The target is the general stress protein FMN-binding split barrel domain-containing protein from Bacteroidota, and the sequence used may be one domain of it.

Target sequence: MFKNVFMKNVIQDKQATISILKALMTDIKNGILCTSTGKNDFPNVQTVHTKEMDRNGNLFFIFSSEIRPYQNLQTNEEIRLIYTIPHKSEFLLVTGTAETSNNISSIEKYWSVYNAKDFAKGKRDPTIRVLKIAVEYSKVFKSASTGMVDYLKLLGRIIANTHE

Starting binder, 76 residues: SEEIKRLKKELDQTYLAIGAFFIPFLVRIADERGLDIEIEKNVKKILKEFKETKTYKTLKKRSDELEKELKEAESQ

Structures and binding calls alike are computed here; none comes from an experiment.

The first mutant is D31->S, on helix 1 of the binder. D31 forms a salt bridge with target K139, and the substitution trades that charge for a small polar side chain. The D31->S variant shows essentially unchanged predicted binding, so the starting design remains the current lead. S31 sits only loosely near target I11 and N9, while binder T55 picks up target N40. The lost salt bridge probably contributes little in this model.

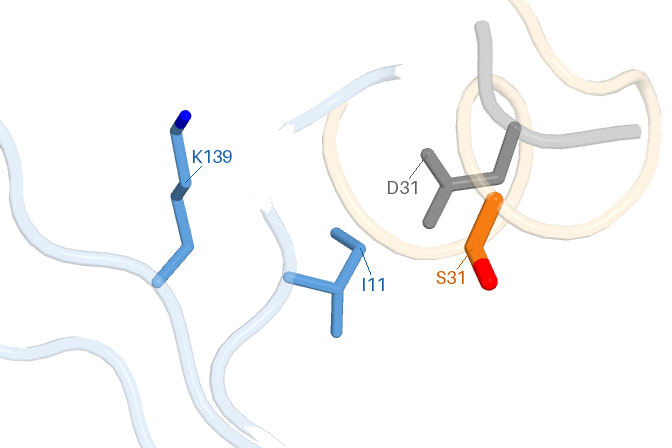
The old side chain is gray, the new one orange and the target's residues blue in this close-up of D31->S, with target I11 and K139. These views use one predicted model apiece and draw its polar contacts as dashes; the discussion ignores those that don't recur across predictions.

P24->I is also on helix 1. P24 rests against target R80 and L93. The short version for P24->I: likely far better binding, and it becomes the current lead. I24 keeps R80 and adds target C34 and F42. Elsewhere, binder Q13 gains a hydrogen bond to the backbone of target V45 and Y15 gains one to target N161, though F21 leaves target P43. Proline cannot supply the usual backbone hydrogen bond within a helix, so removing it may account for part of the gain.

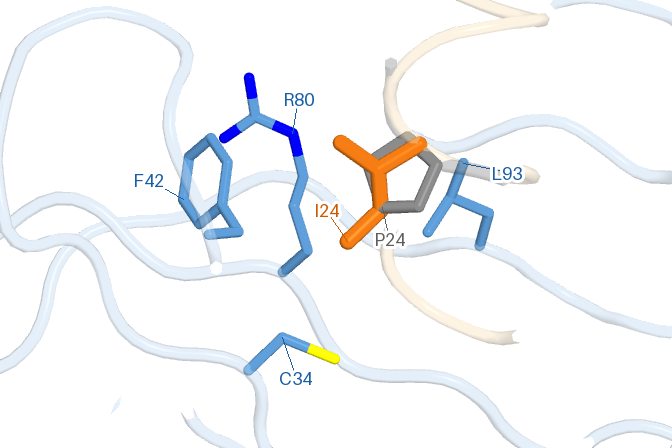
Close-up of P24->I, with target C34, F42, R80 and L93.

I39->K changes a loop residue of the binder that has no steady contact with the target. I39->K — call: no difference predicted, and the lead stands. K39 finds no steady partner either. Two nearby contacts disappear, binder E38 with target K8 and binder V43 with target F6, but the prediction hardly registers them. A side chain this far out of the interface can probably change from nonpolar to charged at little cost.

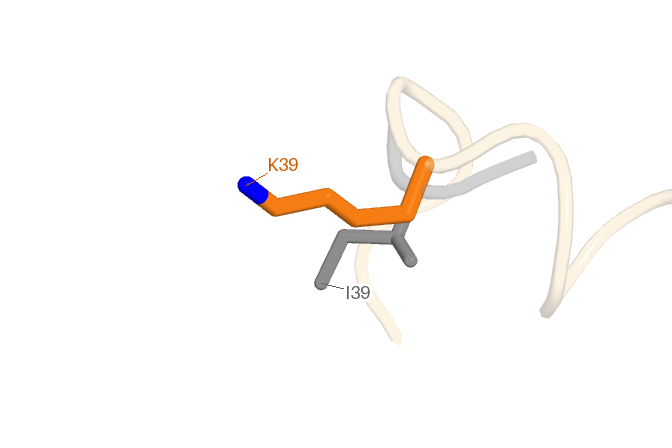
Close-up of I39->K, with no target residue near enough to be drawn.

F21->M is on helix 1, where F21 lies against target D41 and F42. The F21->M variant shows poorer predicted binding, and the current lead is kept. M21 turns to target C34 and P43 instead, and several contacts vanish around it: binder L26 with target F6, R28 with N40, and F50 with I159. Methionine is nonpolar but lacks the flat aromatic ring, which may be what this spot misses.

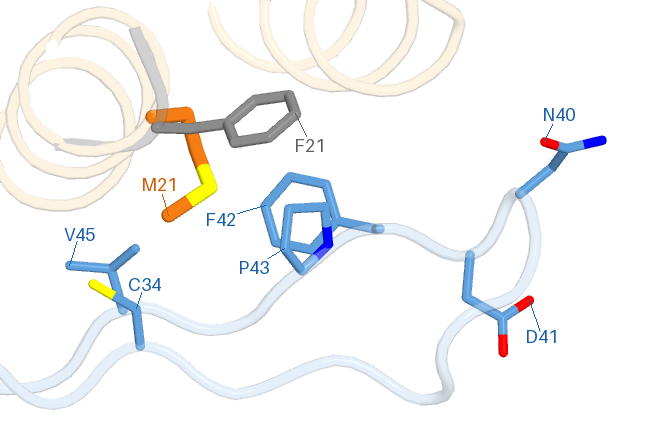
Close-up of F21->M, with target C34, N40, D41, F42, P43 and V45.

L16->A cuts back a helix 1 leucine that touches target V45, V149, L152 and K153. The short version for L16->A: likely far worse binding, so L16 stays in the lead. The model no longer settles on a trustworthy placement for the binder, which leaves no contacts to compare. Alanine is much smaller, and the likely reading is that too little nonpolar surface remains to fill this part of the target.

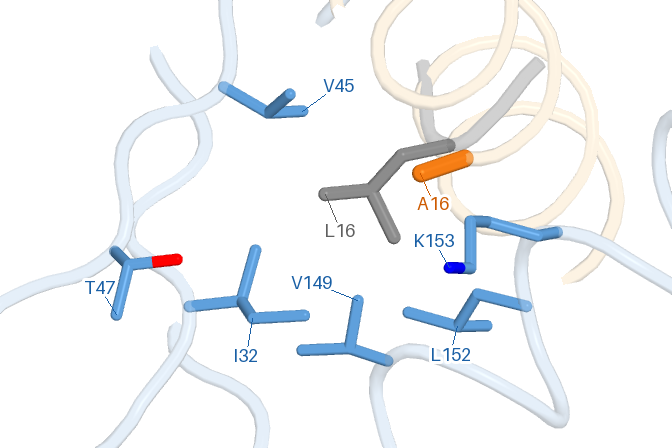
Close-up of L16->A, with target I32, V45, T47, V149, L152 and K153.

G19->D adds a charged side chain to helix 1 at a glycine that lies close to target L152, L155 and G156 with only light contact. G19->D — call: worse, as predicted, and the lead does not change. D19 does find a partner, target Y151, which it touches and hydrogen-bonds through both side chain and backbone. But the whole binder shifts, and D12 loses its salt bridge with target K153. The added bulk probably pushes the helix out of its earlier seat.

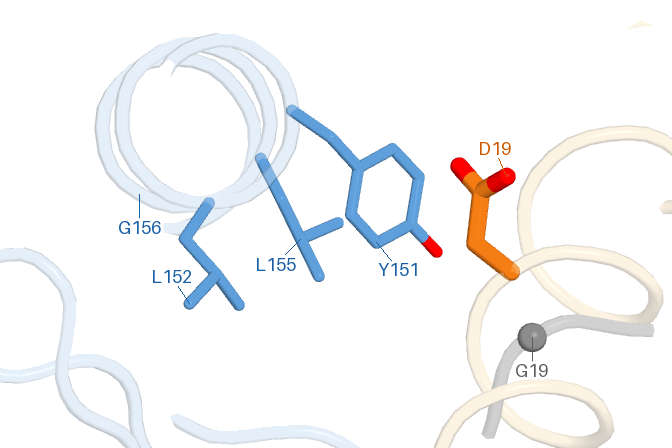
Close-up of G19->D, with target Y151, L152, L155 and G156.

I24->M returns to the position of the earlier proline. I24 in the lead touches target C34, F42 and R80. The I24->M variant shows far poorer predicted binding, and I24 is retained. M24 reaches the same three target residues, so its own contacts do not explain the drop. The visible losses lie elsewhere: binder F21 leaves target F42, V43 leaves F6, and Y56 gives up a hydrogen bond to the backbone of I159. Whether these are cause or consequence is unclear.

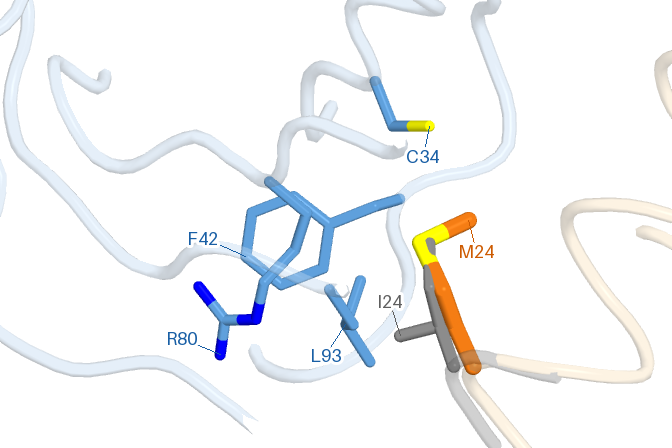
Close-up of I24->M, with target C34, F42, R80 and L93.

A20->P alters a helix 1 alanine that sits lightly among target C34, V45, I82 and L152. The short version for A20->P: likely far worse binding, and the lead is unchanged. P20 makes firmer contact with target V45 and L152, yet neighbors on the helix lose theirs: Y15 its hydrogen bond to target N161, A17 its contact with V45, F22 its contact with L155. Proline tends to disturb a helix, which probably outweighs the extra local contact.

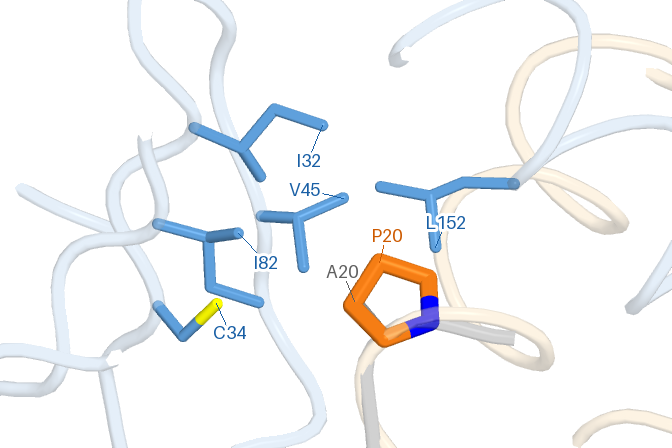
Close-up of A20->P, with target I32, C34, V45, I82 and L152.

L26->F enlarges a helix 1 leucine that touches target F6. L26->F — call: worse, by prediction, so L26 remains. F26 holds no steady contact with the target, and binder E38 also drops target M7 and K8. The larger ring is probably too big for the space leucine occupies.

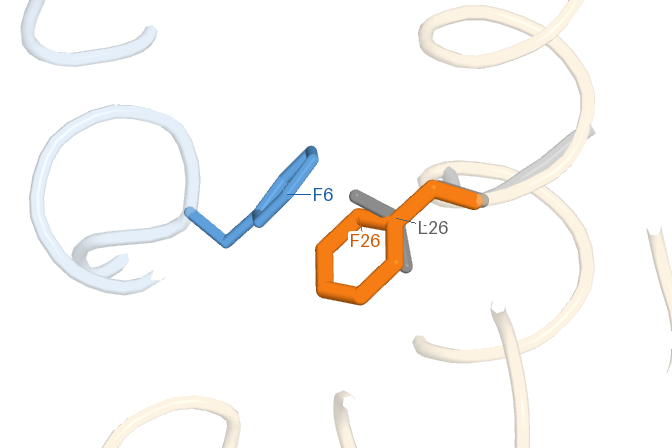
Close-up of L26->F, with target F6.

Y15->V/L16->F/V43->P makes three substitutions at once. Y15 touches target K153, G156, R157 and A160 and hydrogen-bonds to N161; L16 covers V45, V149, L152 and K153; V43, on helix 2, meets F6. The Y15->V/L16->F/V43->P variant shows far poorer predicted binding, and none of the three is carried forward. V15 loses A160 and the hydrogen bond, F16 keeps all of leucine's partners and adds target I32, and P43 has no steady contact. Valine's smaller, nonpolar side chain may be part of the problem, but the trio cannot be untangled.

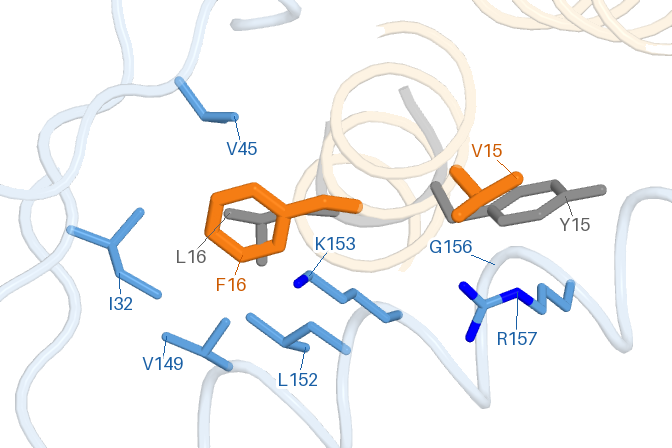
Close-up of L16->F and Y15->V, with target I32, V45, V149, L152, K153, G156 and R157.

I37->F is in the loop between helices 1 and 2, where I37 touches target F6 and N9. The short version for I37->F: likely better binding, and it joins I24 in the current lead. The contacts do not explain this. F37 only grazes F6, and three contacts are lost: Y15's hydrogen bond to target N161, L26 with F6, and E38 with K8.

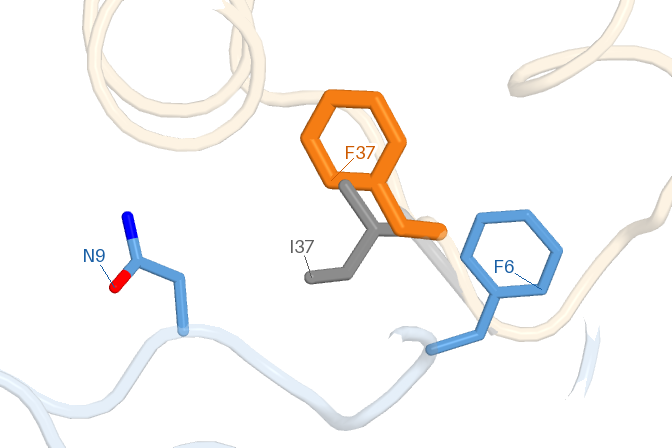
Close-up of I37->F, with target F6 and N9.

E38->V/V43->F/L47->S spans the loop and helix 2. E38 touches target F6, V43 touches F2, and L47 covers F2, I159 and E164. E38->V/V43->F/L47->S — call: far worse, as modeled, so the lead stands. V38 has only a faint contact with target M7, F43 still meets F2, and S47 holds nothing. Small, polar serine is a likely weak point where leucine met nonpolar F2 and I159, though the three changes are not separated.

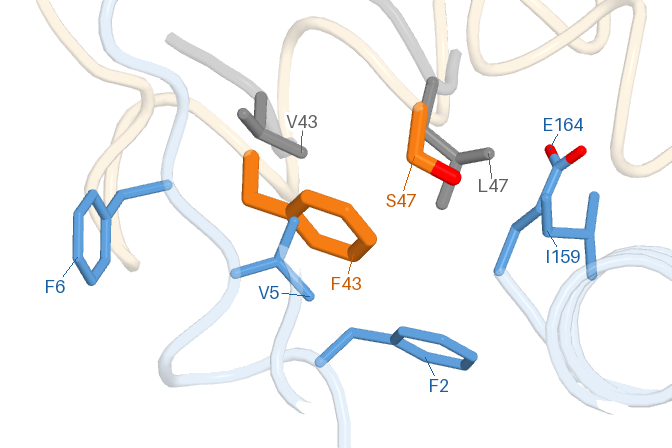
Close-up of V43->F and L47->S, with target F2, V5, F6, I159 and E164.

I39->K/F50->Y/S75->A combines a loop residue and a helix 3 residue, both without steady target contact, with F50 on helix 2, which touches target I159. The I39->K/F50->Y/S75->A variant shows about the same predicted binding, and the lead is kept. Y50 still meets I159, while K39 and A75 remain uninvolved. Binder F21 swaps target D41 and F42 for C34 and P43, and I24 swaps F42 for L93. Tyrosine keeps phenylalanine's aromatic ring, which probably explains the preserved contact.

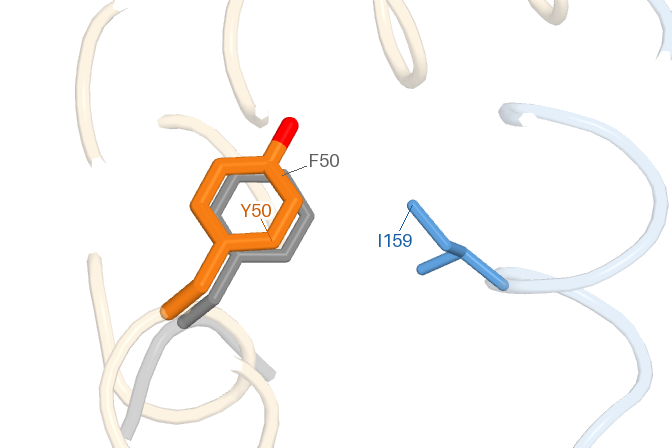
Close-up of F50->Y, with target I159.

D12->E/I18->A/F21->V changes three helix 1 residues. D12 forms a salt bridge with target K153, I18 touches G156 and I159, and F21 touches D41 and F42. The short version for D12->E/I18->A/F21->V: likely far worse binding, leaving the lead as it was. E12 preserves the salt bridge, but A18 only grazes G156 and V21 reaches just P43. Lost nonpolar bulk at 18 and 21 is the likelier cause, with the share of each unknown.

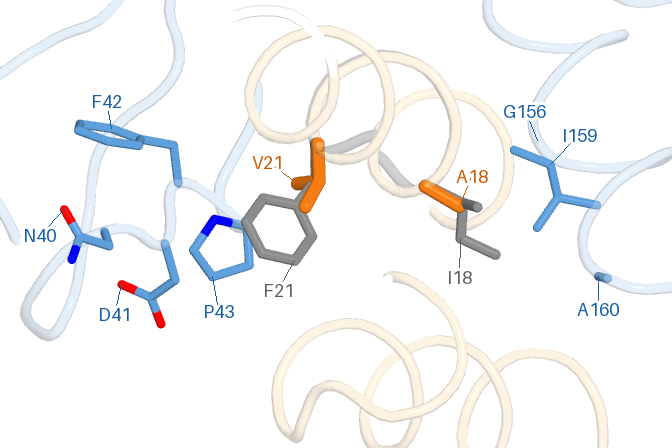
Close-up of F21->V and I18->A, with target N40, D41, F42, P43, G156, I159 and A160.

D31->S/I39->K/F50->Y brings together substitutions that have each appeared before. In the current lead D31 bridges to target K139, I39 has no steady contact, and F50 touches I159. D31->S/I39->K/F50->Y — call: better, by prediction, and all three enter the lead. S31 and K39 come only loosely near target I11 and F6, and Y50 holds I159. F21 again moves to target C34 and P43, and I24 again gains L93, but the same shifts came with no gain in the earlier I39->K/F50->Y/S75->A mutant. The contacts therefore do not explain the improvement, and no single substitution can claim it.

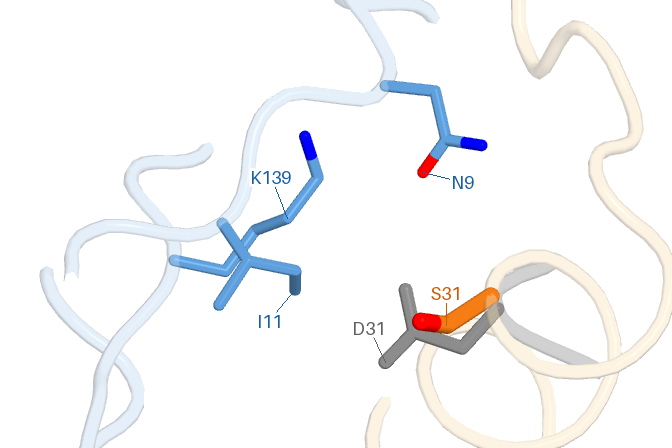
Close-up of D31->S, with target N9, I11 and K139.

Y50->K revisits helix 2, where Y50 now touches target I159. The Y50->K variant shows far poorer predicted binding, and Y50 stays. K50 hydrogen-bonds to target Y151 instead, the binder shifts, and F21 loses C34 and P43 while F37 loses K139. A charged lysine is probably a poor match for nonpolar I159.

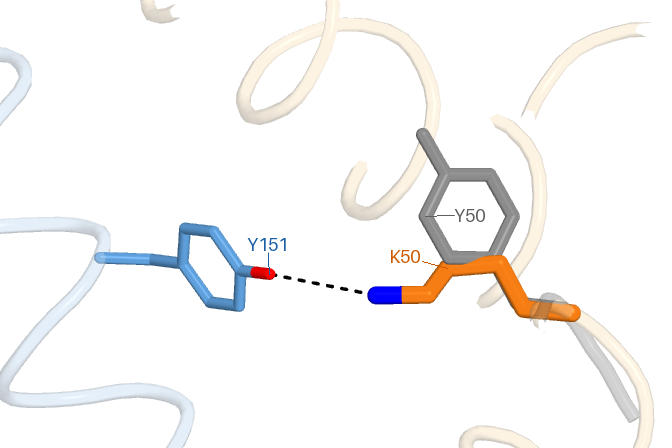
Close-up of Y50->K, with the old binder laid onto the new pose and target Y151 drawn.

I23->L exchanges one aliphatic side chain for another on helix 1. I23 touches target V5, F141 and L155. The short version for I23->L: likely no real change, so the lead keeps isoleucine. L23 gives up V5, holds F141 and L155, and adds F91 and L152. The two side chains match in size and polarity, which probably explains the tie.

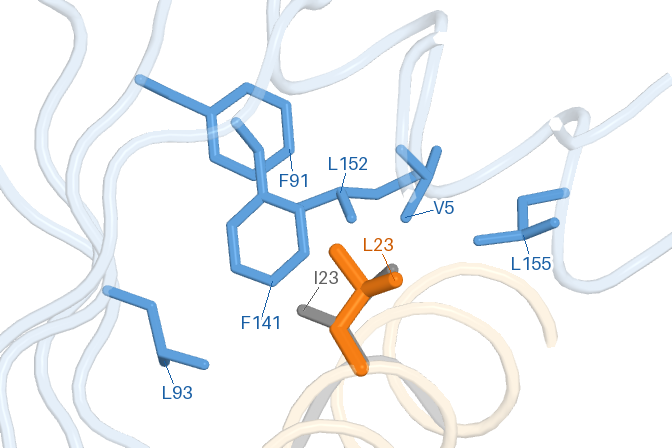
Close-up of I23->L, with target V5, F91, L93, F141, L152 and L155.

A20->E places an acidic side chain where A20 sits lightly among target C34, V45, I82 and L152. A20->E — call: far worse, as predicted, and A20 is kept. The model finds no dependable placement for this binder, so there are no contacts to read. A larger, charged side chain probably does not suit such nonpolar surroundings.

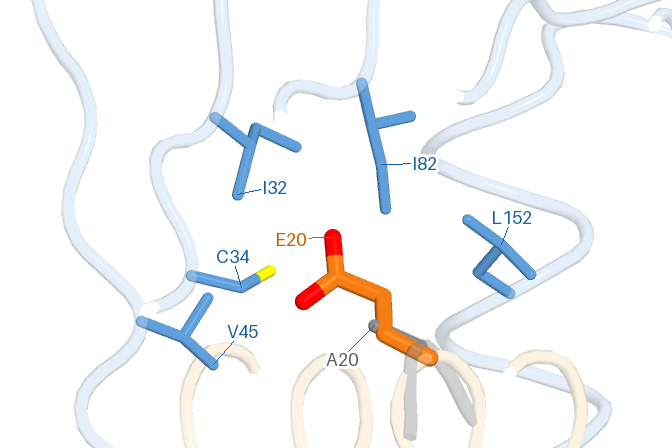
Close-up of A20->E, with target I32, C34, V45, I82 and L152.

The best design overall is the lead set by D31->S/I39->K/F50->Y, which also carries P24->I and I37->F. It is predicted to bind far better than the starting design.

Best design: SEEIKRLKKELDQTYLAIGAFFIIFLVRIASERGLDFEKEKNVKKILKEYKETKTYKTLKKRSDELEKELKEAESQ

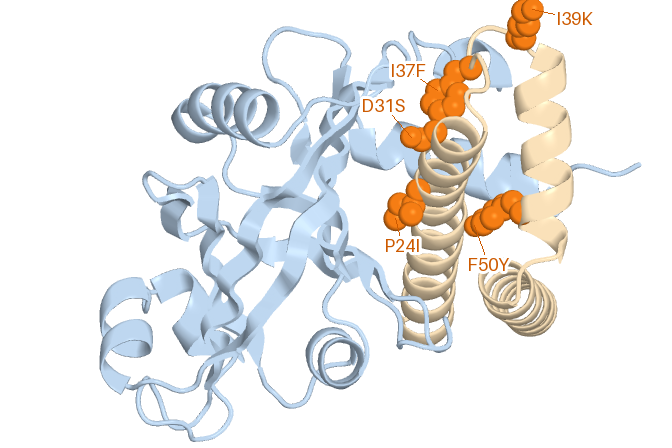
The whole complex, with the target pale blue, the binder pale orange and the side chains that differ from the start shown as orange spheres.

The predictions favor a binder whose helix 1 presents a mostly nonpolar face to this target. Position 16 wants leucine's bulk against V45, L152 and K153; alanine is far worse, and phenylalanine was tried only in a losing trio. Position 20 favors small alanine over proline or glutamate, and glycine at 19 is preferred to aspartate. Position 24 favors isoleucine over both proline and methionine, while 23 accepts isoleucine or leucine. Position 21 favors phenylalanine near C34 and P43, and 26 prefers leucine to phenylalanine. Tyrosine at 15, isoleucine at 18 and leucine at 47 look useful for their contacts, but their replacements were tested only in groups.

Around this core, an acid at 12 can pair with K153, an aromatic at 50 suits I159 where lysine does not, and phenylalanine at 37 is favored for reasons the contacts leave open. Binder K51 and K60 hydrogen-bond to the target backbone at I159, T162 and A160; they were never varied, so keeping them is the cautious choice. Positions 31 and 39 tolerate change. What the predictions advise against is charge or proline at position 20, lost bulk at 16, and judging a substitution by its contact count alone.